# Reading an antibody interface on a thioredoxin-like domain

The target is a bacterial protein containing a thioredoxin-like fold, and the sequence here may be just one domain of it. The binding site spans a helix, a strand and neighbouring loops, one of which carries a pair of cysteines.

Target sequence: MIEVKVLGVGCANCKTTQDLIEKVCDDNDIAINLEKIEDQVKIMEYGIMSTPGVIVDGKIAHAGGIPENNHIIVV

The binder is an antibody Fv, with its heavy and light chains each numbered sequentially.

Starting design: VH: EVQLVESGGGLVQPGGSLRLSCAASGFDFSKYFMHWVRQAPGKGLEWVAYILSLTGLKYYADSVKGRFTISADTSKNTAYLQMNSLRAEDTAVYYCARNKLNLDDGAVSLDYWGQGTLVTVSS VL: DIQMTQSPSSLSASVGDRVTITCRASQSIGDNLAWYQQKPGKAPKLLIYSADTLESGVPSRFSGSRSGTDFTLTISSLQPEDFATYYCQQADKYGILTFGQGTKVEIK

Co-folded model of the target and the binder:
């Protein structure tokens, strides 16, 4: 099970990012545990300065703007 | 009122060392990424390093990695840049700057800057 | 590495002119771009963040826009206090910053 965190404060791009990740993972039969992180201090503790942030298994995968579909997925 | 005041600049010979300070007031320094940005005379801006004192997270530009050390003392609301093995190309005005808190689709930006402190590395 | 190509390196303009400055990113950076103004002997001042959002207290004659990887700072009607050097800036996902080379705006 891949752990995915989507970091940001209730923004449209943050929602879109979450939906995109869920859709791409569903389409590829990839099991994920997705968590939203909206607390400012926690977001900073991951080293994220620009949202939406995406953390995959503890590593920064993306920061700033909506990620591109085919290049975010860790298989 | 947010203020950042750099100090510690001066004239130093190549191979020498200096320690810069960035004294912050008007905000909780521990909750912000703090950056050092330098500008050689007549040249553009060059990012040097940042620190998040809350976690100790640090990053350096390749041009200074191994020679410069960024640190912070939260009890004094102050960031430091220890500069060792100084070279002529390190001659610049050094600014400290605060990373704007914008977690609402924000880009990385620096909303407050100090006035800068001049470091001159010359024989 | 993401490179920022800022153009022009300098320009001359008259008060009241419309001025346009461009930064091009070497790859997609979304809206993760800021613009700064710097006057001689002073620290840079943040003008625009997130490509098109004005920082508080910045006059509305300043605007930013993005088309793909091309970013534009526009001054709709140049004022005497706008003669300065302008820089764009992006950050990678780790927060490592890259500035454009700067554009000096001079009085004609």

All structures and all shifts in binding described here come from computation, and none has been checked by experiment. Each round is compared with the parent sequence, meaning the best design so far. Binder residues are marked heavy or light.

## The methionine patch and its borders

Problem: Round 1 changes heavy asparagine 99 to phenylalanine in CDR-H3 and light glycine 95 to proline in CDR-L3. How does binding respond?

Solution: The result is a large predicted loss, and the parent stays. Both original residues only graze target Met49, and the variant has no reliable modelled pose. A bulky ring may crowd the site, or proline may restrict the loop, but the two effects cannot be separated.

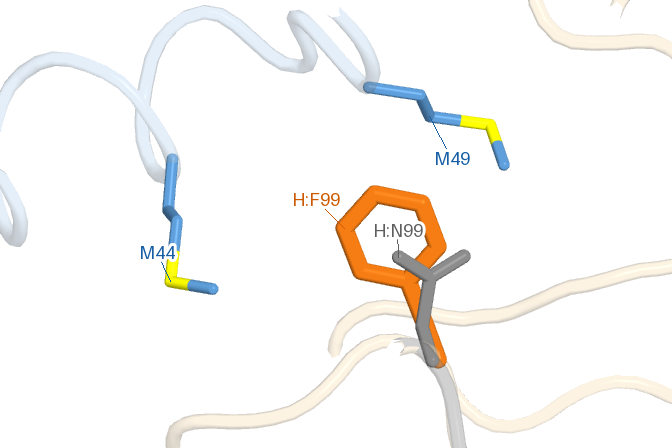
Heavy asparagine 99 to phenylalanine near target Met44 and Met49, with the old side chain gray, the new one orange and target residues blue. Only one of the repeated predictions is pictured each time, with dashes for its possible hydrogen bonds; a bond that most other predictions lack is treated as absent in the text.

Problem: Round 2 changes heavy tyrosine 32 to tryptophan and phenylalanine 33 to isoleucine in CDR-H1, plus heavy leucine 101 to valine in CDR-H3. What follows?

Solution: Predicted affinity decreases sharply, so none is kept. In the parent, heavy Phe33 lies against target Met44, Gly47 and Met49, heavy Leu101 meets Gln40 and Met44, and heavy Tyr32 only brushes Met44. The variant cannot be placed confidently. Smaller side chains at 33 and 101 may leave the methionines poorly covered, though no one change can be blamed.

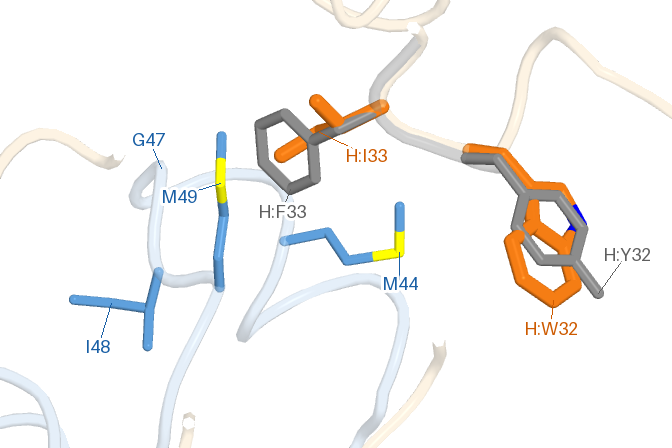
Heavy phenylalanine 33 to isoleucine and tyrosine 32 to tryptophan, with target Met44, Gly47 and Met49.

## The cysteine loop and the strand

Problem: In round 3, what comes of changing heavy aspartate 105 to glutamate in CDR-H3?

Solution: Predicted binding is about the same, and aspartate stays. The longer side chain touches target Cys11 and Asn13 and hydrogen-bonds to Asn13, while the backbone bond to Thr51 persists. Light Ser28 gains a hydrogen bond to target Glu68, but heavy Leu101 loses contact with Met44. The gains and the loss may cancel.

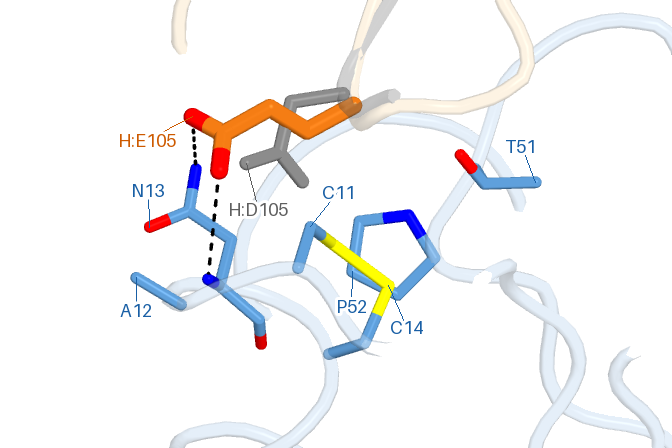
Heavy aspartate 105 to glutamate beside target Cys11, Asn13 and Thr51.

Problem: Round 4 changes light tyrosine 94 to threonine in CDR-L3. What is the effect?

Solution: The variant is predicted to bind more weakly and is set aside. Light Tyr94 rests on target Ile60, in the strand, and with threonine the pose is uncertain. A short side chain probably cannot replace the ring's broad nonpolar face.

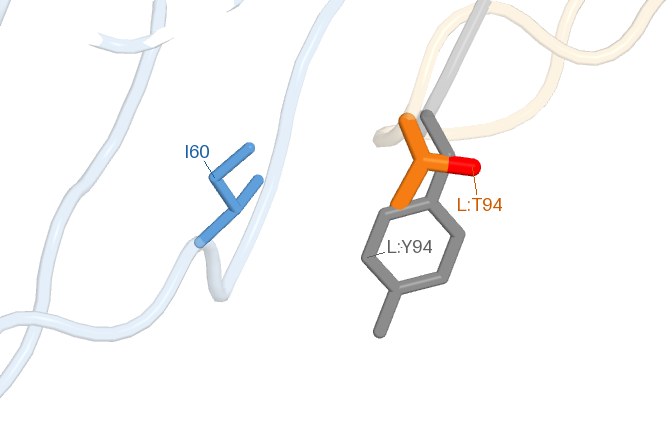
Light tyrosine 94 to threonine near target Ile60.

## The helix, the strand and the glycine loop

Problem: Round 5 changes heavy phenylalanine 33 to tryptophan, leucine 52 to phenylalanine in CDR-H2, and alanine 107 to tyrosine in CDR-H3. How does the design fare?

Solution: It is predicted to bind more tightly and becomes the parent sequence. Heavy Trp33 keeps the same partners, and heavy Phe52 extends from target Met44 to Glu45. Where alanine barely reached target Ser50, heavy Tyr107 lies on Gly64 and hydrogen-bonds to the Gly65 backbone. Glycines leave the backbone exposed, which can suit a flat ring with a hydroxyl.

Elsewhere, heavy Leu103, Asp104 and Asp105 gain contacts with target Thr51, Cys11 and Ala12, respectively. Heavy His35 loses Met49, and heavy Gly106 loses its bond to Ser50. The credit belongs to the set as a whole.

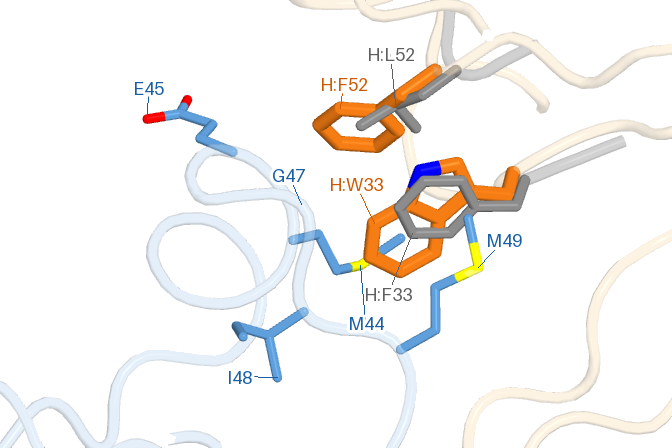
Heavy phenylalanine 33 to tryptophan and leucine 52 to phenylalanine, with target Met44, Glu45, Gly47 and Met49.

Problem: Round 6 changes heavy tryptophan 33 to phenylalanine and light lysine 93 to arginine in CDR-L3. Which way does binding move?

Solution: The pair gives a predicted gain, and both carry forward. Either ring at heavy 33 covers target Met44, Gly47 and Met49. Light Lys93 touches only Ile60 in the parent, whereas arginine lies along Ile60, Ala61, His62 and Ala63 and hydrogen-bonds to the Ile60 backbone. Its flat, donor-rich tip plausibly suits the strand, although neither change is tested alone.

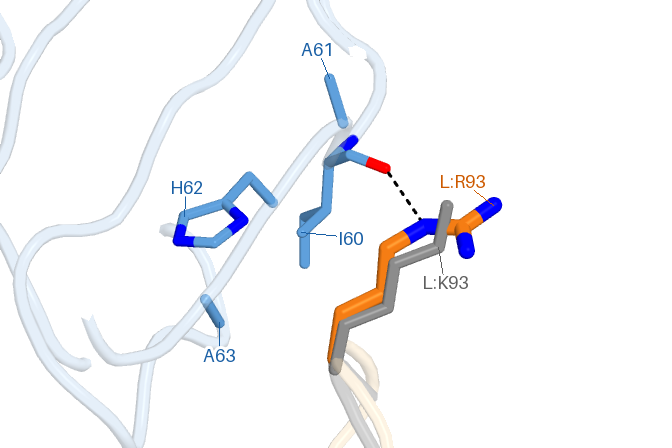
Light lysine 93 to arginine along target Ile60, Ala61, His62 and Ala63.

Problem: What happens in round 7, which changes heavy tyrosine 107 to asparagine?

Solution: Predicted affinity falls steeply, and tyrosine is retained. No dependable pose emerges. Asparagine can form hydrogen bonds, but it is probably too short to cover target Gly64 and reach Gly65 as the tyrosine does.

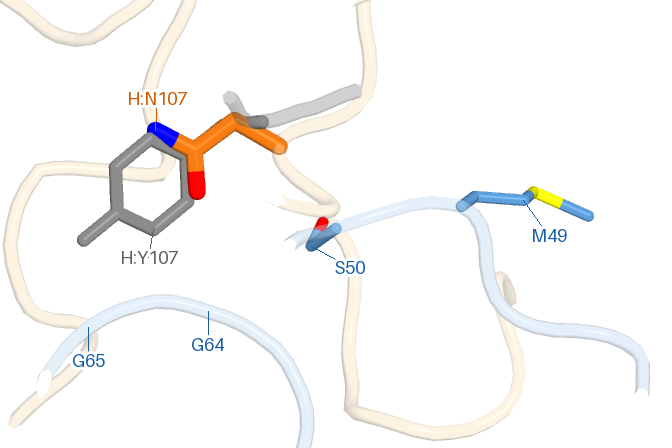
Heavy tyrosine 107 to asparagine near target Gly64 and Gly65.

Problem: Round 8 changes heavy leucine 101 to isoleucine. What does this do to binding?

Solution: Predicted affinity increases, making this the new parent sequence. Leucine by now contacts only target Met44, while isoleucine also reaches Gln40. The two are equal in size and both nonpolar, so the earlier branch point likely fits this face of the helix better.

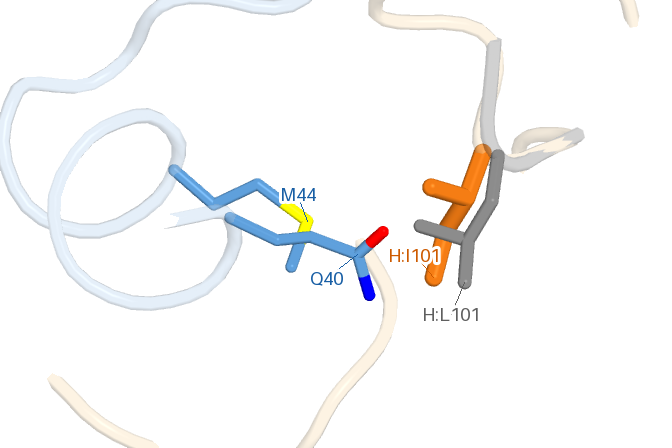
Heavy leucine 101 to isoleucine beside target Gln40 and Met44.

Problem: In round 9, how does changing light tyrosine 94 to asparagine turn out?

Solution: It brings a large predicted loss and is dropped. The variant has no trustworthy pose. A small polar amide seems a poor partner for nonpolar target Ile60, in keeping with the threonine result.

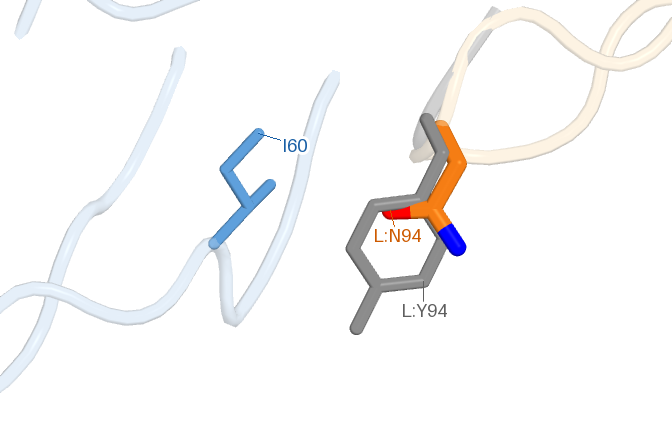
Light tyrosine 94 to asparagine near target Ile60.

## The central pocket and the rim

Problem: Round 10 changes heavy leucine 103 to isoleucine in CDR-H3. What is the outcome?

Solution: The variant is predicted to bind far more weakly, so leucine stays. Heavy Leu103 nestles among target Val9, Gln40, Ile43, Met49 and Thr51, and its backbone hydrogen-bonds to Val9 and Thr51. With isoleucine the pose is unresolved. Branching next to the backbone may disturb this close fit, even though the same swap helps at heavy 101.

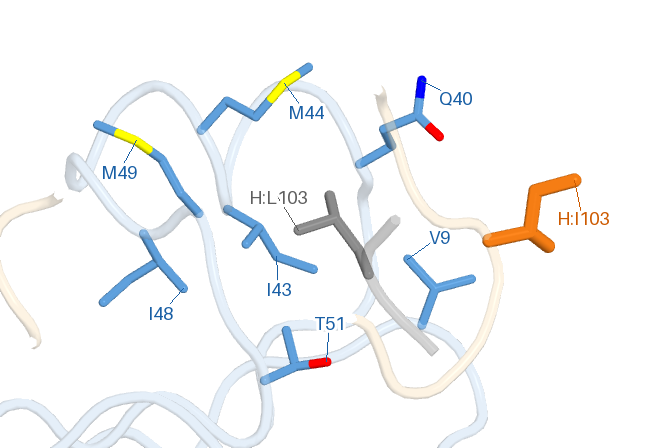
Heavy leucine 103 to isoleucine among target Val9, Gln40, Ile43, Met49 and Thr51.

Problem: Round 11 changes heavy lysine 31 to leucine in CDR-H1. How does it compare?

Solution: Predicted affinity is essentially unchanged, and the parent stands. Both side chains hardly touch target Met44, so the added nonpolar surface probably has little to lie against.

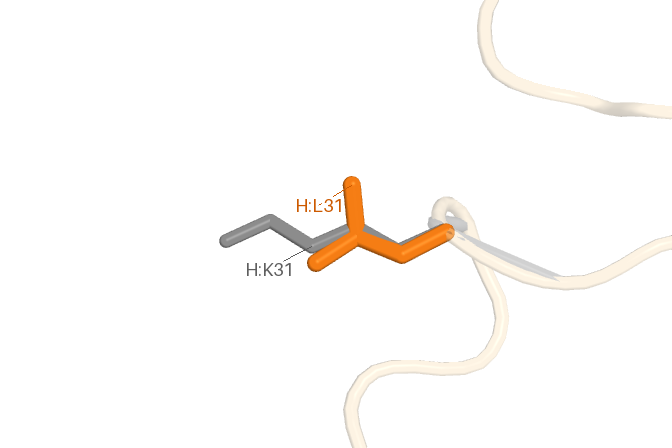
Heavy lysine 31 to leucine, with no target residue close enough to be drawn.

Problem: What results in round 12 from changing light tyrosine 94 to lysine?

Solution: Predicted binding drops greatly, and tyrosine remains. Lysine yields no convincing pose against target Ile60. It has length but is flexible and charged, so with threonine and asparagine it suggests that the ring itself matters.

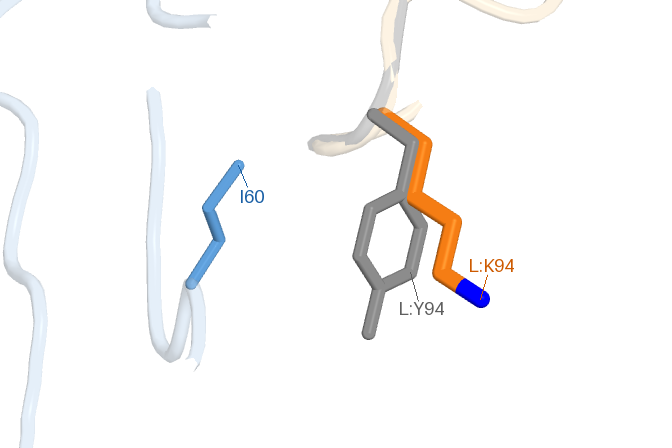
Light tyrosine 94 to lysine near target Ile60.

## Around target Met49 and Ser50

Problem: Round 13 changes heavy asparagine 102 to isoleucine and valine 108 to threonine, both in CDR-H3. What is predicted?

Solution: A large loss is predicted, and neither is kept. Heavy 102 only skims target Met49 and Thr51, before and after. Heavy Thr108 keeps valine's contact with Met49 and adds hydrogen bonds to Ser50. However, heavy Ile101 loses Gln40, heavy Leu103 loses Met49, and light Arg93 loses Ala63. The new bonds apparently do not offset the looser packing, which either change could cause.

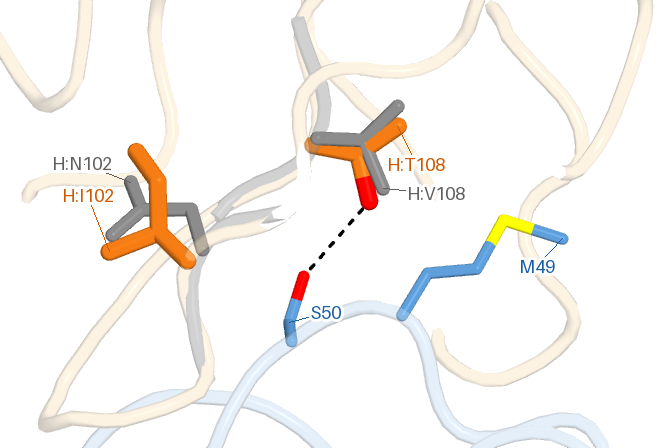
Heavy valine 108 to threonine and asparagine 102 to isoleucine near target Met49 and Ser50.

Problem: Round 14 changes heavy valine 108 to isoleucine. How does binding respond?

Solution: Predicted affinity decreases greatly, so valine stays. Valine sits against target Met49, and the isoleucine variant cannot be positioned reliably. The space may be too tight for an extra carbon.

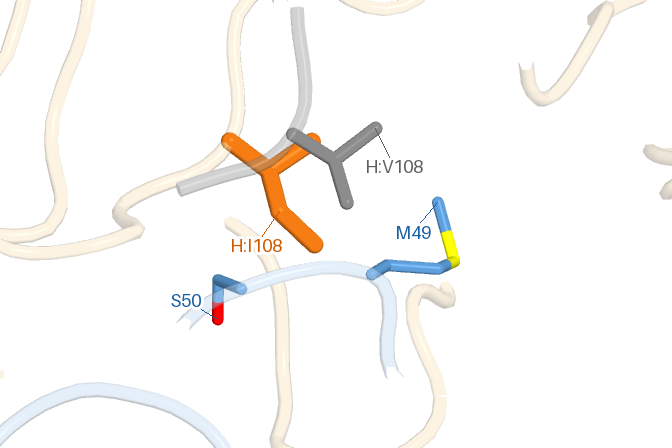
Heavy valine 108 to isoleucine beside target Met49 and Ser50.

Problem: Round 15 changes heavy phenylalanine 52 to methionine, isoleucine 101 to glutamate and asparagine 102 to histidine. What follows?

Solution: The design is predicted to bind much more weakly and is discarded. Its pose is uncertain. The changes remove the ring on target Met44 and Glu45, put a charge where isoleucine meets Gln40 and Met44, and enlarge a residue barely touching Met49 and Thr51. Any of them could contribute.

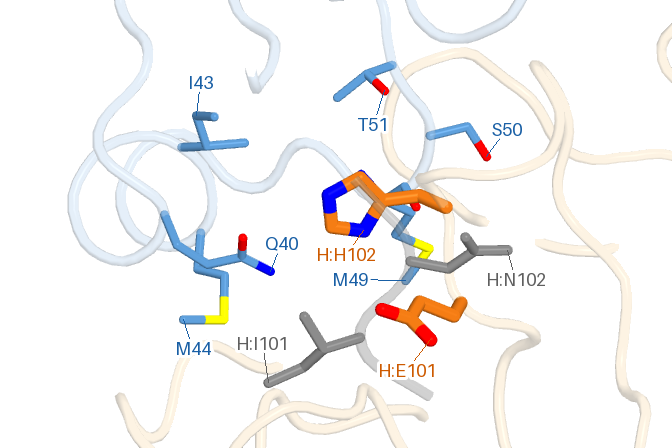
Heavy asparagine 102 to histidine and isoleucine 101 to glutamate near target Gln40, Met44, Met49 and Thr51.

Problem: In round 16, what comes of changing heavy valine 108 to serine?

Solution: The predicted loss is large, and the parent is kept. No credible pose is found. Serine offers target Met49 little nonpolar surface. Taken with isoleucine and, less cleanly, threonine, this suggests that both size and nonpolar character count here.

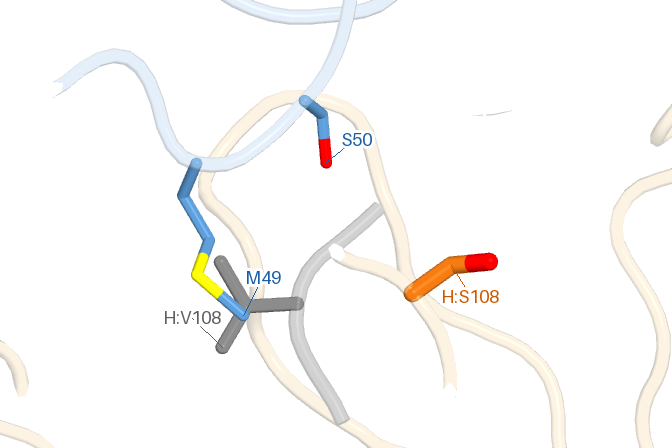
Heavy valine 108 to serine beside target Met49 and Ser50.

## What this target wants

The best design is the one from round 8, predicted to bind far more tightly than the start and with a confidently modelled interface. It carries heavy leucine 52 to phenylalanine, leucine 101 to isoleucine and alanine 107 to tyrosine, plus light lysine 93 to arginine.

Final design: VH: EVQLVESGGGLVQPGGSLRLSCAASGFDFSKYFMHWVRQAPGKGLEWVAYIFSLTGLKYYADSVKGRFTISADTSKNTAYLQMNSLRAEDTAVYYCARNKINLDDGYVSLDYWGQGTLVTVSS VL: DIQMTQSPSSLSASVGDRVTITCRASQSIGDNLAWYQQKPGKAPKLLIYSADTLESGVPSRFSGSRSGTDFTLTISSLQPEDFATYYCQQADRYGILTFGQGTKVEIK

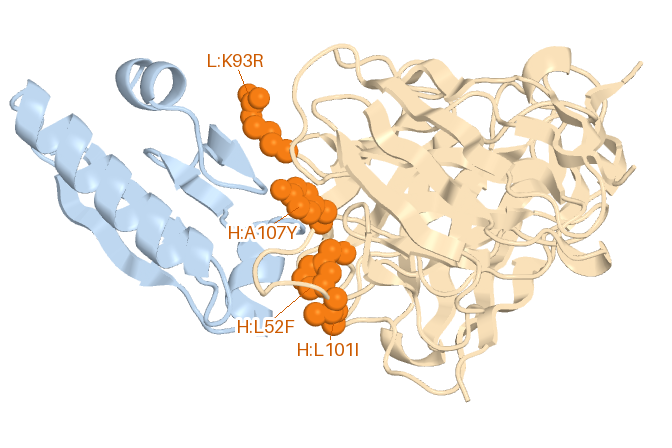
The whole final complex, with the target pale blue, the binder pale orange and side chains that differ from the start as orange spheres.

The predictions favor closely fitted nonpolar cover for target Met44 and Met49: rings at heavy 33 and 52, isoleucine at heavy 101 and valine at heavy 108. They favor leucine in the pocket at heavy 103, with CDR-H3 backbone bonds to target Val9 and Thr51, and tyrosine at heavy 107 over the glycine loop. Along the target strand, they favor light Arg93 and Tyr94. Heavy 105 accepts either acidic residue, and heavy 31 accepts lysine or leucine.

They argue against trading either of these tyrosines for a small polar residue, putting lysine at light 94 or isoleucine at heavy 103, resizing heavy Val108, and adding hydrogen bonds at the expense of packing.